The starting design is a 112-residue nanobody that rests its three CDR loops and part of its framework against a patch of helices, strand and loops on its target, a STAS/SEC14 domain-containing protein from Candidatus Lokiarchaeota.

Target sequence: MKRGNQYYSVEADQEKNRVHFVMQGTIPDVETISNFEPDWHTTVGELKSGFTILGDLSKCAPLPEDVEALNQQVQGWLMQQGCSKVAQLVGDLNVMSQVNSFAERSGMKNVLRAFNIRRTAEMWLDMK

Starting design: EVQLVESGGGLVQAGGSLRLSCVASGISVEKHMLAWYRQPPGNERDWVATILGRYTAYADSVKGRFTVSRDNAKNTLYLQMNSLEPEDTATYYCWDEDNSIWGQGTLVTVSS

Backbone model:
Amino acid sequence: MKRGNQYYSVEADQEKNRVHFVMQGTIPDVETISNFEPDWHTTVGELKSGFTILGDLSKCAPLPEDVEALNQQVQGWLMQQGCSKVAQLVGDLNVMSQVNSFAERSGMKNVLRAFNIRRTAEMWLDMK
Amino acid sequence: EVQLVESGGGLVQAGGSLRLSCVASGISVEKHMLAWYRQPPGNERDWVATILGRYTAYADSVKGRFTVSRDNAKNTLYLQMNSLEPEDTATYYCWDEDNSIWGQGTLVTVSS
């Protein structure tokens, strides 16, 4: 079941043990996405430890500080629930390089990677 | 230090074939996610193909005409381009996804 609103969606893919996540548009504040945390909690509850995330942020404008902080808090919780890999689709090769450089410097390159092509993100997530 | 060096570009008639090479140093082509991109004149860089282990993926515009492969002994990535069209004219770049490193590019011109 897909959960969310016009700005985000989360959906469990039990066959692949994967969350399909979308964030899009210009999200003005945390109130606009008040169900964000419960939607993530419910969706992850349909999956097993070791799940992966395919996050499509390619059509998302920069997040306000409060929305960014909420997203980071949820990311921390996801790791505690046994998330094994996160692939982020981004709309710009420079953004892709920035995220990947951060993942390398922080020791997260095996867990977090940015891609501009959905099929290459899926290839990486399928590799185990 | 990681380096990627492309070669094999040139002028070819429509319907023809070319094989591009990307010689890698500082990495193993066997173990890295590697890709080909192309930049048509006056346009942005477009994804062409990716290889990871035995898995490959292709842009719809080149599927069935182009083949990505590698030679682990020579540490080289290849792009075999068949049935070339004028729209394939571009500078072709090798890309190491793992290190976010580009090669210098090799120009392919397809004439009608």

Numbering runs sequentially along each chain, not by an antibody scheme. The binder's Met33, Trp47, Thr50, Leu52 and Tyr55 cover a largely hydrophobic surface formed by target Phe115, Ile117, Thr120, Met123, Trp124 and Met127. Binder Trp95 and Trp102 lean on target Met96 and Leu93. Binder Tyr37 hydrogen-bonds to target Asn116, while binder Asp60 and Asp98 form salt bridges with target Arg119 and Arg113.

All structures and binding outcomes here are computed predictions, not measurements. Each trial makes one mutation in the template, the best design so far.

Problem: Would you expect glycine in place of Ser100 to loosen the binder's hold?

Solution: No, the predicted hold is about the same, so the template stays. This CDR3 serine only grazes target Ser97 and Asn100, and glycine still grazes Ser97. The hydroxyl apparently contributes little.

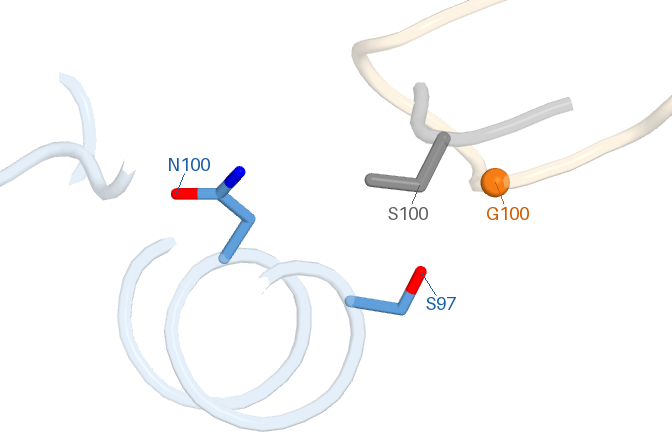
Glycine (orange) in place of binder Ser100 (gray), with target Ser97 and Asn100 in blue. Throughout, dashed lines are the polar contacts of just the one model drawn; only those that persist from model to model count as bonds in the text.

Problem: True or false: asparagine in place of Asp98 would boost predicted affinity.

Solution: False; predicted affinity stays level, and aspartate remains. The salt bridge from CDR3 to target Arg113 gives way to a backbone hydrogen bond with the same residue, which may offset the lost charge pairing.

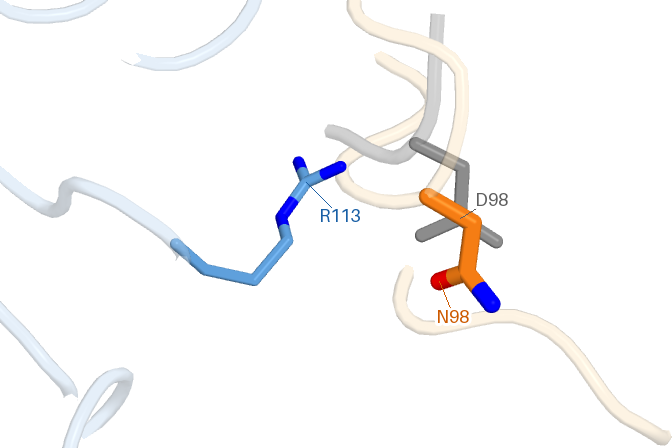
Asparagine in place of Asp98, beside target Arg113.

Problem: Tyrosine in place of Thr50: keep or toss?

Solution: Toss; predicted binding is far worse. Threonine in CDR2 nestles against target Thr120 and Met123. The tyrosine version cannot be placed reliably, so its contacts are uncertain, but the ring may be too big for this spot.

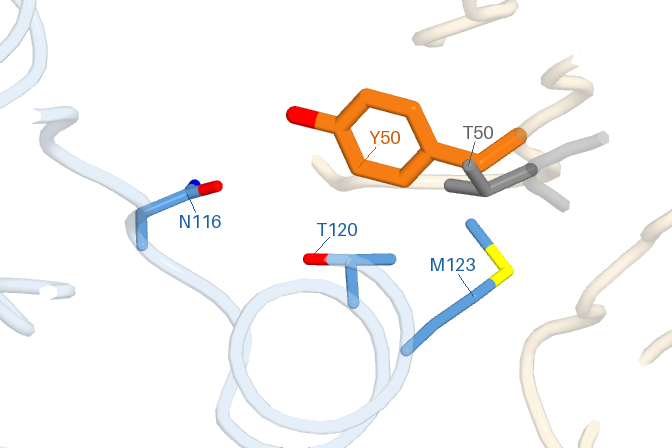
Tyrosine in place of Thr50, with target Asn116, Thr120 and Met123.

Problem: Would you expect aspartate in place of Tyr55 to loosen the hold?

Solution: No, the modeled hold tightens, and this becomes the template. Tyrosine lies against target Met123, whereas aspartate only skims it and Arg119. Binder Asn99 gains a hydrogen bond to target Lys109, while binder Tyr58 and Trp102 lose their contacts with target Arg119 and Leu93. A negative charge near Arg119 might help, though no salt bridge appears.

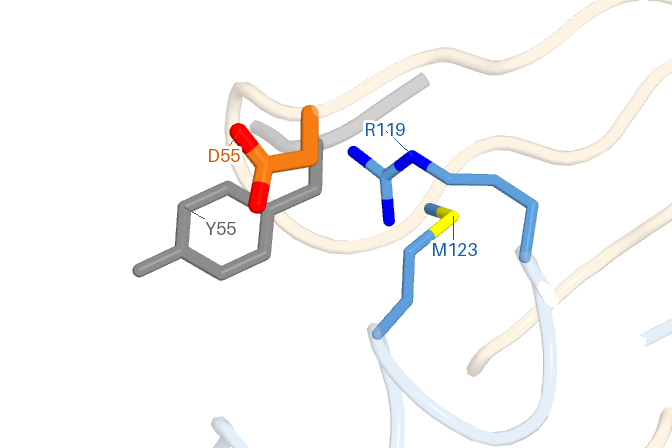
Aspartate in place of Tyr55, near target Arg119 and Met123.

Problem: True or false: glutamine in place of Glu97 would raise predicted affinity.

Solution: True, predicted affinity rises, and glutamine joins the template. Both side chains reach from CDR3 to target Phe115, but glutamine also hydrogen-bonds to the backbone of target Ala114. An amide can donate a hydrogen bond where a carboxylate cannot, which plausibly explains the gain. Binder Arg45 also meets target Leu93, while Asn99 loses its bond to target Lys109.

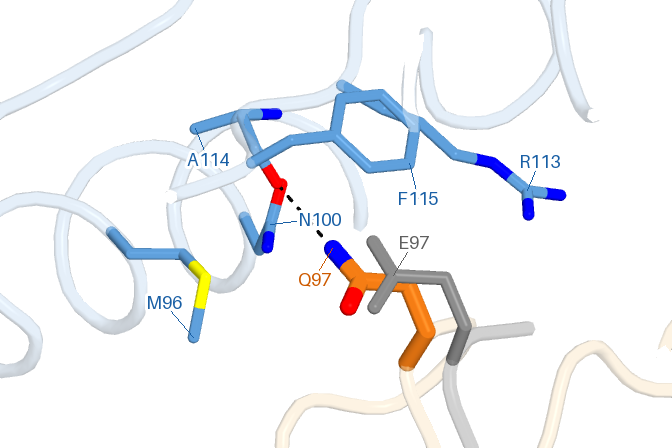
Glutamine in place of Glu97, with target Asn100, Ala114 and Phe115.

Problem: Asparagine in place of Ser100: keep or toss?

Solution: Toss; computed binding worsens. Where serine brushes target Asn100, the new side chain hydrogen-bonds to target Ser97, and binder Asn99 regains its bond to target Lys109. These contacts don't explain the decline, though pulling polar groups out of water can cost more than new bonds repay.

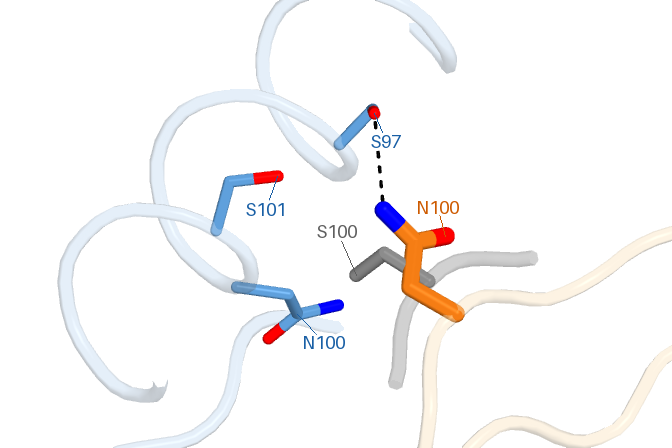
Asparagine in place of Ser100, facing target Ser97, Asn100 and Ser101.

Problem: Would you expect leucine in place of Ser100 to weaken the grip?

Solution: No, the predicted grip hardly changes, and serine stays. Leucine turns a glancing touch on target Asn100 into real packing, but a large greasy group may be an indifferent match for such polar surroundings.

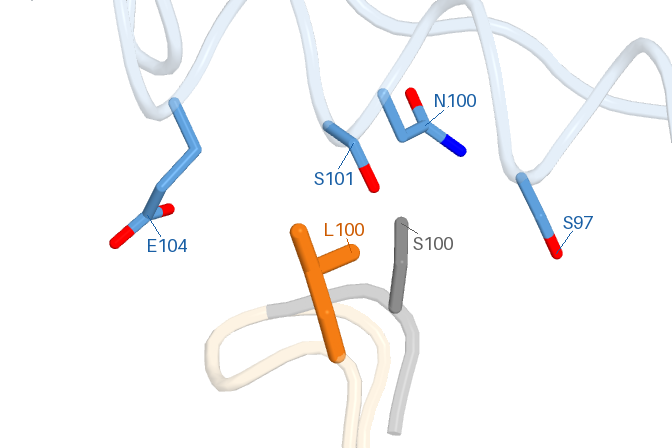
Leucine in place of Ser100, with target Ser97, Asn100, Ser101 and Glu104.

Problem: True or false: alanine in place of Ser100 would boost modeled affinity.

Solution: True, modeled affinity goes up, and alanine enters the template. It settles against target Asn100 and Ser101, where serine made scant contact. Binder Trp95 now reaches target Ser97, and binder Gln97 hydrogen-bonds to target Asn100, although binder Lys63 comes near the similarly charged target Arg119. A methyl group seems to supply packing that glycine lacks, without leucine's bulk.

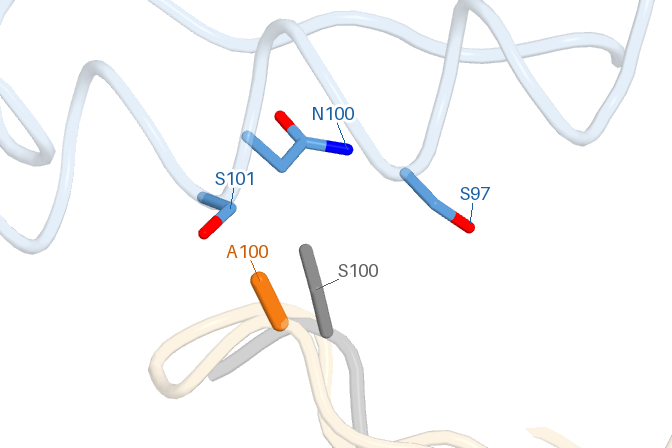
Alanine in place of Ser100, beside target Ser97, Asn100 and Ser101.

Problem: Aspartate in place of Asn99: keep or toss?

Solution: Either; predicted binding is essentially unaffected, so the template keeps asparagine. That residue lightly touches target Glu104 and Lys109. Aspartate forms a salt bridge with the lysine but sits close to the glutamate, so attraction and repulsion probably cancel.

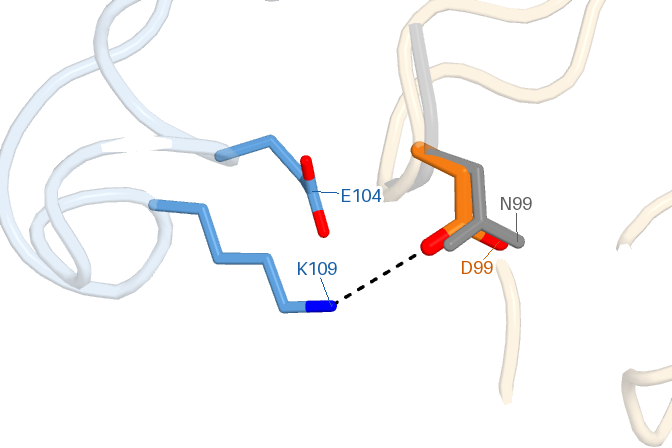
Aspartate in place of Asn99, with target Glu104 and Lys109.

Problem: Would you expect glutamate in place of Asp98 to loosen the hold?

Solution: Yes, the predicted hold loosens, and the mutation is dropped. Glutamate preserves the salt bridge to target Arg113 and adds packing there, but binder Gln97 loses its hydrogen bond to target Asn100. The longer side chain may nudge CDR3 out of position.

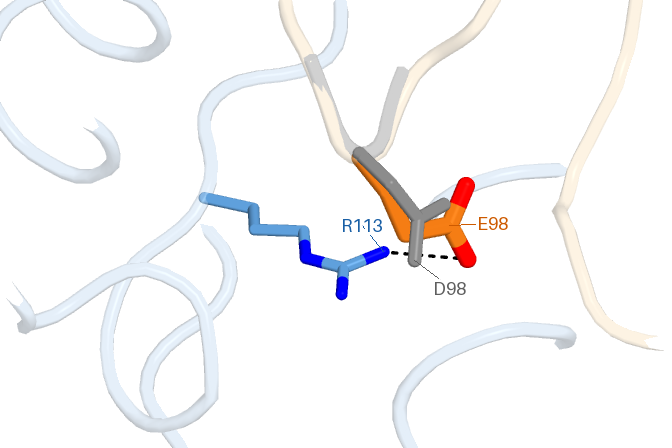
Glutamate in place of Asp98, next to target Arg113.

Problem: True or false: phenylalanine in place of Leu52 would increase computed affinity.

Solution: False; computed affinity falls, so leucine stays. Leucine in CDR2 rests on target Met123 and Met127. Phenylalanine reaches target Trp124 too, but binder Met33 comes away from target Phe115 and Thr120. The ring appears to win its contact at a neighbor's expense.

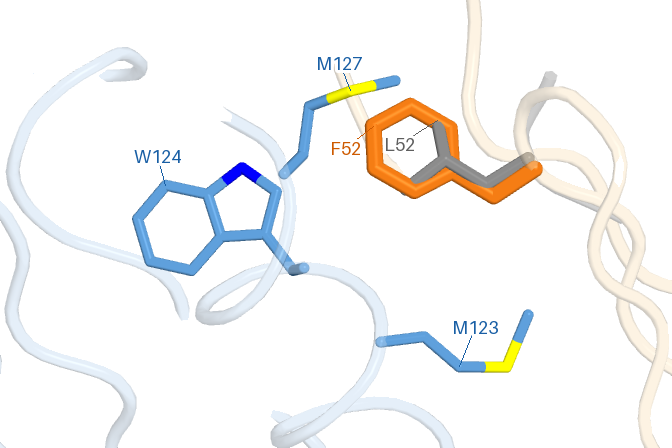
Phenylalanine in place of Leu52, with target Met123, Trp124 and Met127.

Problem: Tryptophan in place of Asp98: keep or toss?

Solution: Toss; modeled binding is much worse. Tryptophan lies against target Arg113 and Trp124 but gives up the salt bridge. Binder Gln97 also loses its bond to target Asn100, and binder Trp102 leaves target Met96. Since neutral asparagine is tolerated in the starting design, bulk is a likelier culprit than lost charge alone.

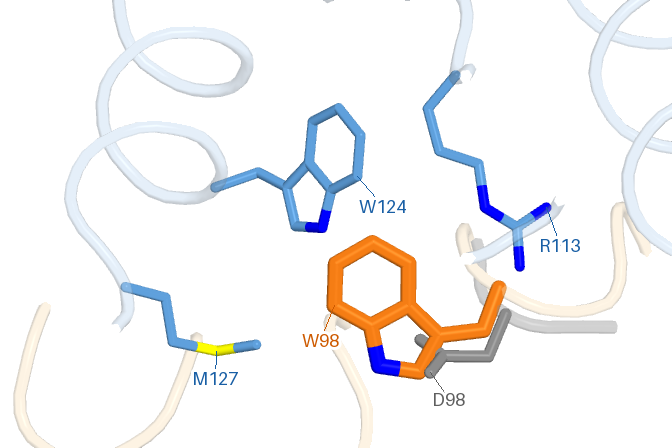
Tryptophan in place of Asp98, near target Arg113, Trp124 and Met127.

Problem: Would you expect aspartate in place of Ile51 to weaken the grip?

Solution: Yes, the predicted grip weakens sharply, and isoleucine stays. Neither residue contacts the target consistently, yet the binder shifts. Its Tyr37 and Arg45 leave target Leu93, and its Met33 trades target Thr120 for Arg113. Isoleucine probably supports CDR2 from within, a job poorly suited to a charged group.

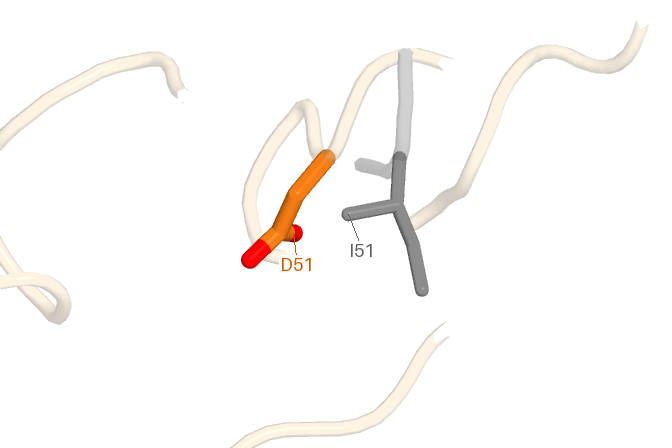
Aspartate in place of Ile51, with no target residue near enough to show.

Problem: True or false: glycine in place of Leu52 would boost predicted affinity.

Solution: False; predicted affinity drops, and the template stands. Leucine's packing against target Met123 and Met127 dwindles to a faint touch, and binder Gln97 loses its bond to target Asn100. Removing the side chain likely leaves the methionines poorly covered.

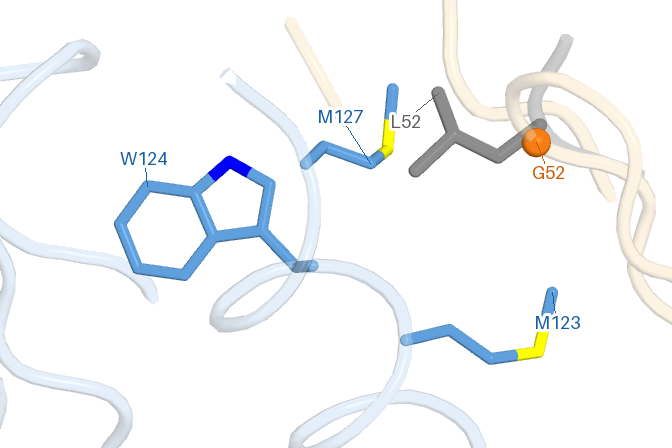
Glycine in place of Leu52, beside target Met123, Trp124 and Met127.

Problem: Leucine in place of Asp55: keep or toss?

Solution: Toss; predicted binding worsens greatly. Both residues merely brush target Met123, so local contacts don't explain it, though binder Gln97's bond to target Asn100 disappears. With tyrosine also trailing aspartate, this CDR2 position seems to favor a small, negatively charged group.

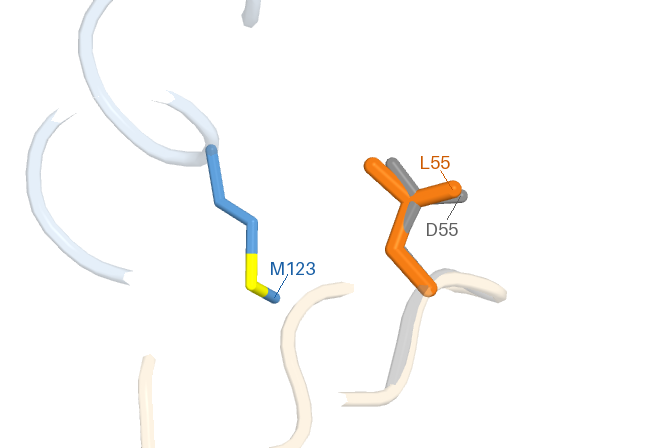
Leucine in place of Asp55, near target Met123.

Problem: Would you expect arginine in place of Asp98 to loosen the hold?

Solution: Yes, the modeled hold is far looser, and aspartate stays. Arginine swaps the salt bridge with target Arg113 for a backbone hydrogen bond and presses against the positive target Lys109. Binder Gln97's bond to target Asn100 goes, as does binder Trp102's packing on target Met96. Both repulsion and size plausibly contribute.

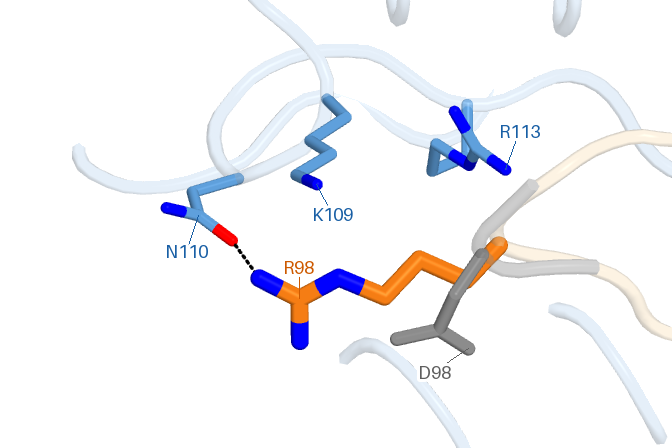
Arginine in place of Asp98, with target Lys109, Asn110 and Arg113.

Problem: True or false: isoleucine in place of Gln97 would raise computed affinity.

Solution: False; computed affinity plunges, so glutamine remains. Isoleucine's side chain cannot hydrogen-bond to target Asn100 or Ala114, and it only skims target Phe115. Binder Arg45, Trp47 and Trp95 lose some packing too, suggesting that glutamine helps seat the wider interface.

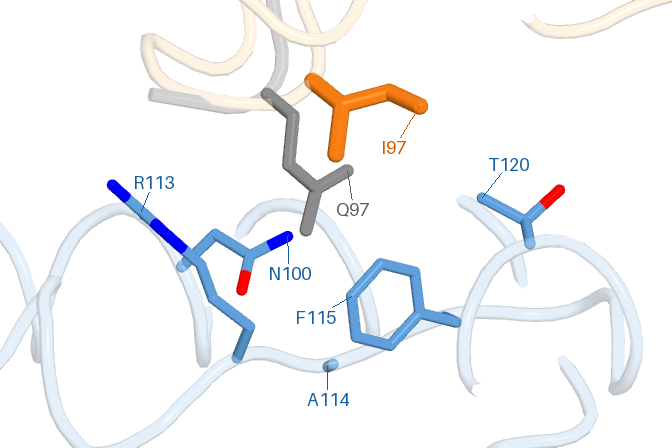
Isoleucine in place of Gln97, with target Asn100, Ala114 and Phe115.

Problem: Isoleucine in place of Leu52: keep or toss?

Solution: Either; predicted binding is about equal, and the template retains leucine. Both isomers cover target Met123 and Met127, and with isoleucine, binder Ala57 also meets Met123. Size and hydrophobicity seem to matter more here than branching.

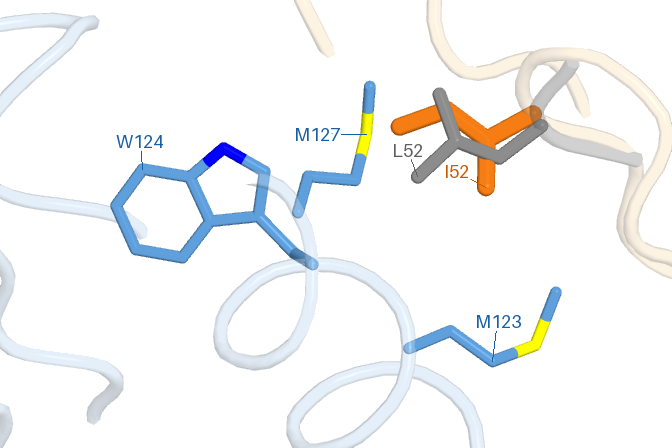
Isoleucine in place of Leu52, with target Met123, Trp124 and Met127.

The best design overall carries aspartate in place of Tyr55, glutamine in place of Glu97 and alanine in place of Ser100. It is predicted to bind far better than the starting design, with a confidently modeled interface.

Final design: EVQLVESGGGLVQAGGSLRLSCVASGISVEKHMLAWYRQPPGNERDWVATILGRDTAYADSVKGRFTVSRDNAKNTLYLQMNSLEPEDTATYYCWDQDNAIWGQGTLVTVSS

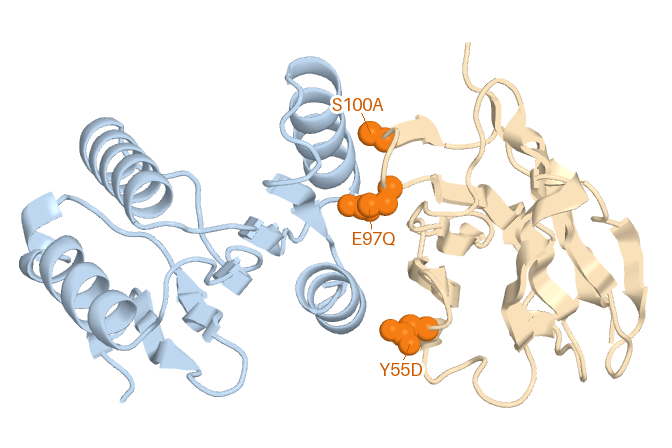
The final complex, with the target in pale blue, the binder in pale orange and the changed side chains as orange spheres.

So what does this target want? Over its Phe115, Thr120, Met123, Trp124 and Met127, the predictions favor modestly sized binder side chains: Met33, a compact threonine at 50, and leucine or isoleucine at 52, with Ile51 probably supporting the loop. Aspartate is the best of the residues tried at 55. Binder Tyr37, Arg45, Trp47, Trp95 and Trp102 supply further packing, though no trial tests them.

In CDR3, the predictions favor glutamine at 97 to bond with target Asn100 and the Ala114 backbone, a short aspartate or perhaps asparagine at 98 facing target Arg113, and alanine at 100. They disfavor aromatic bulk at 50, 52 and 98, a longer or positive side chain at 98, aspartate at 51, glycine at 52, asparagine at 100, and greasy replacements at 55 and 97.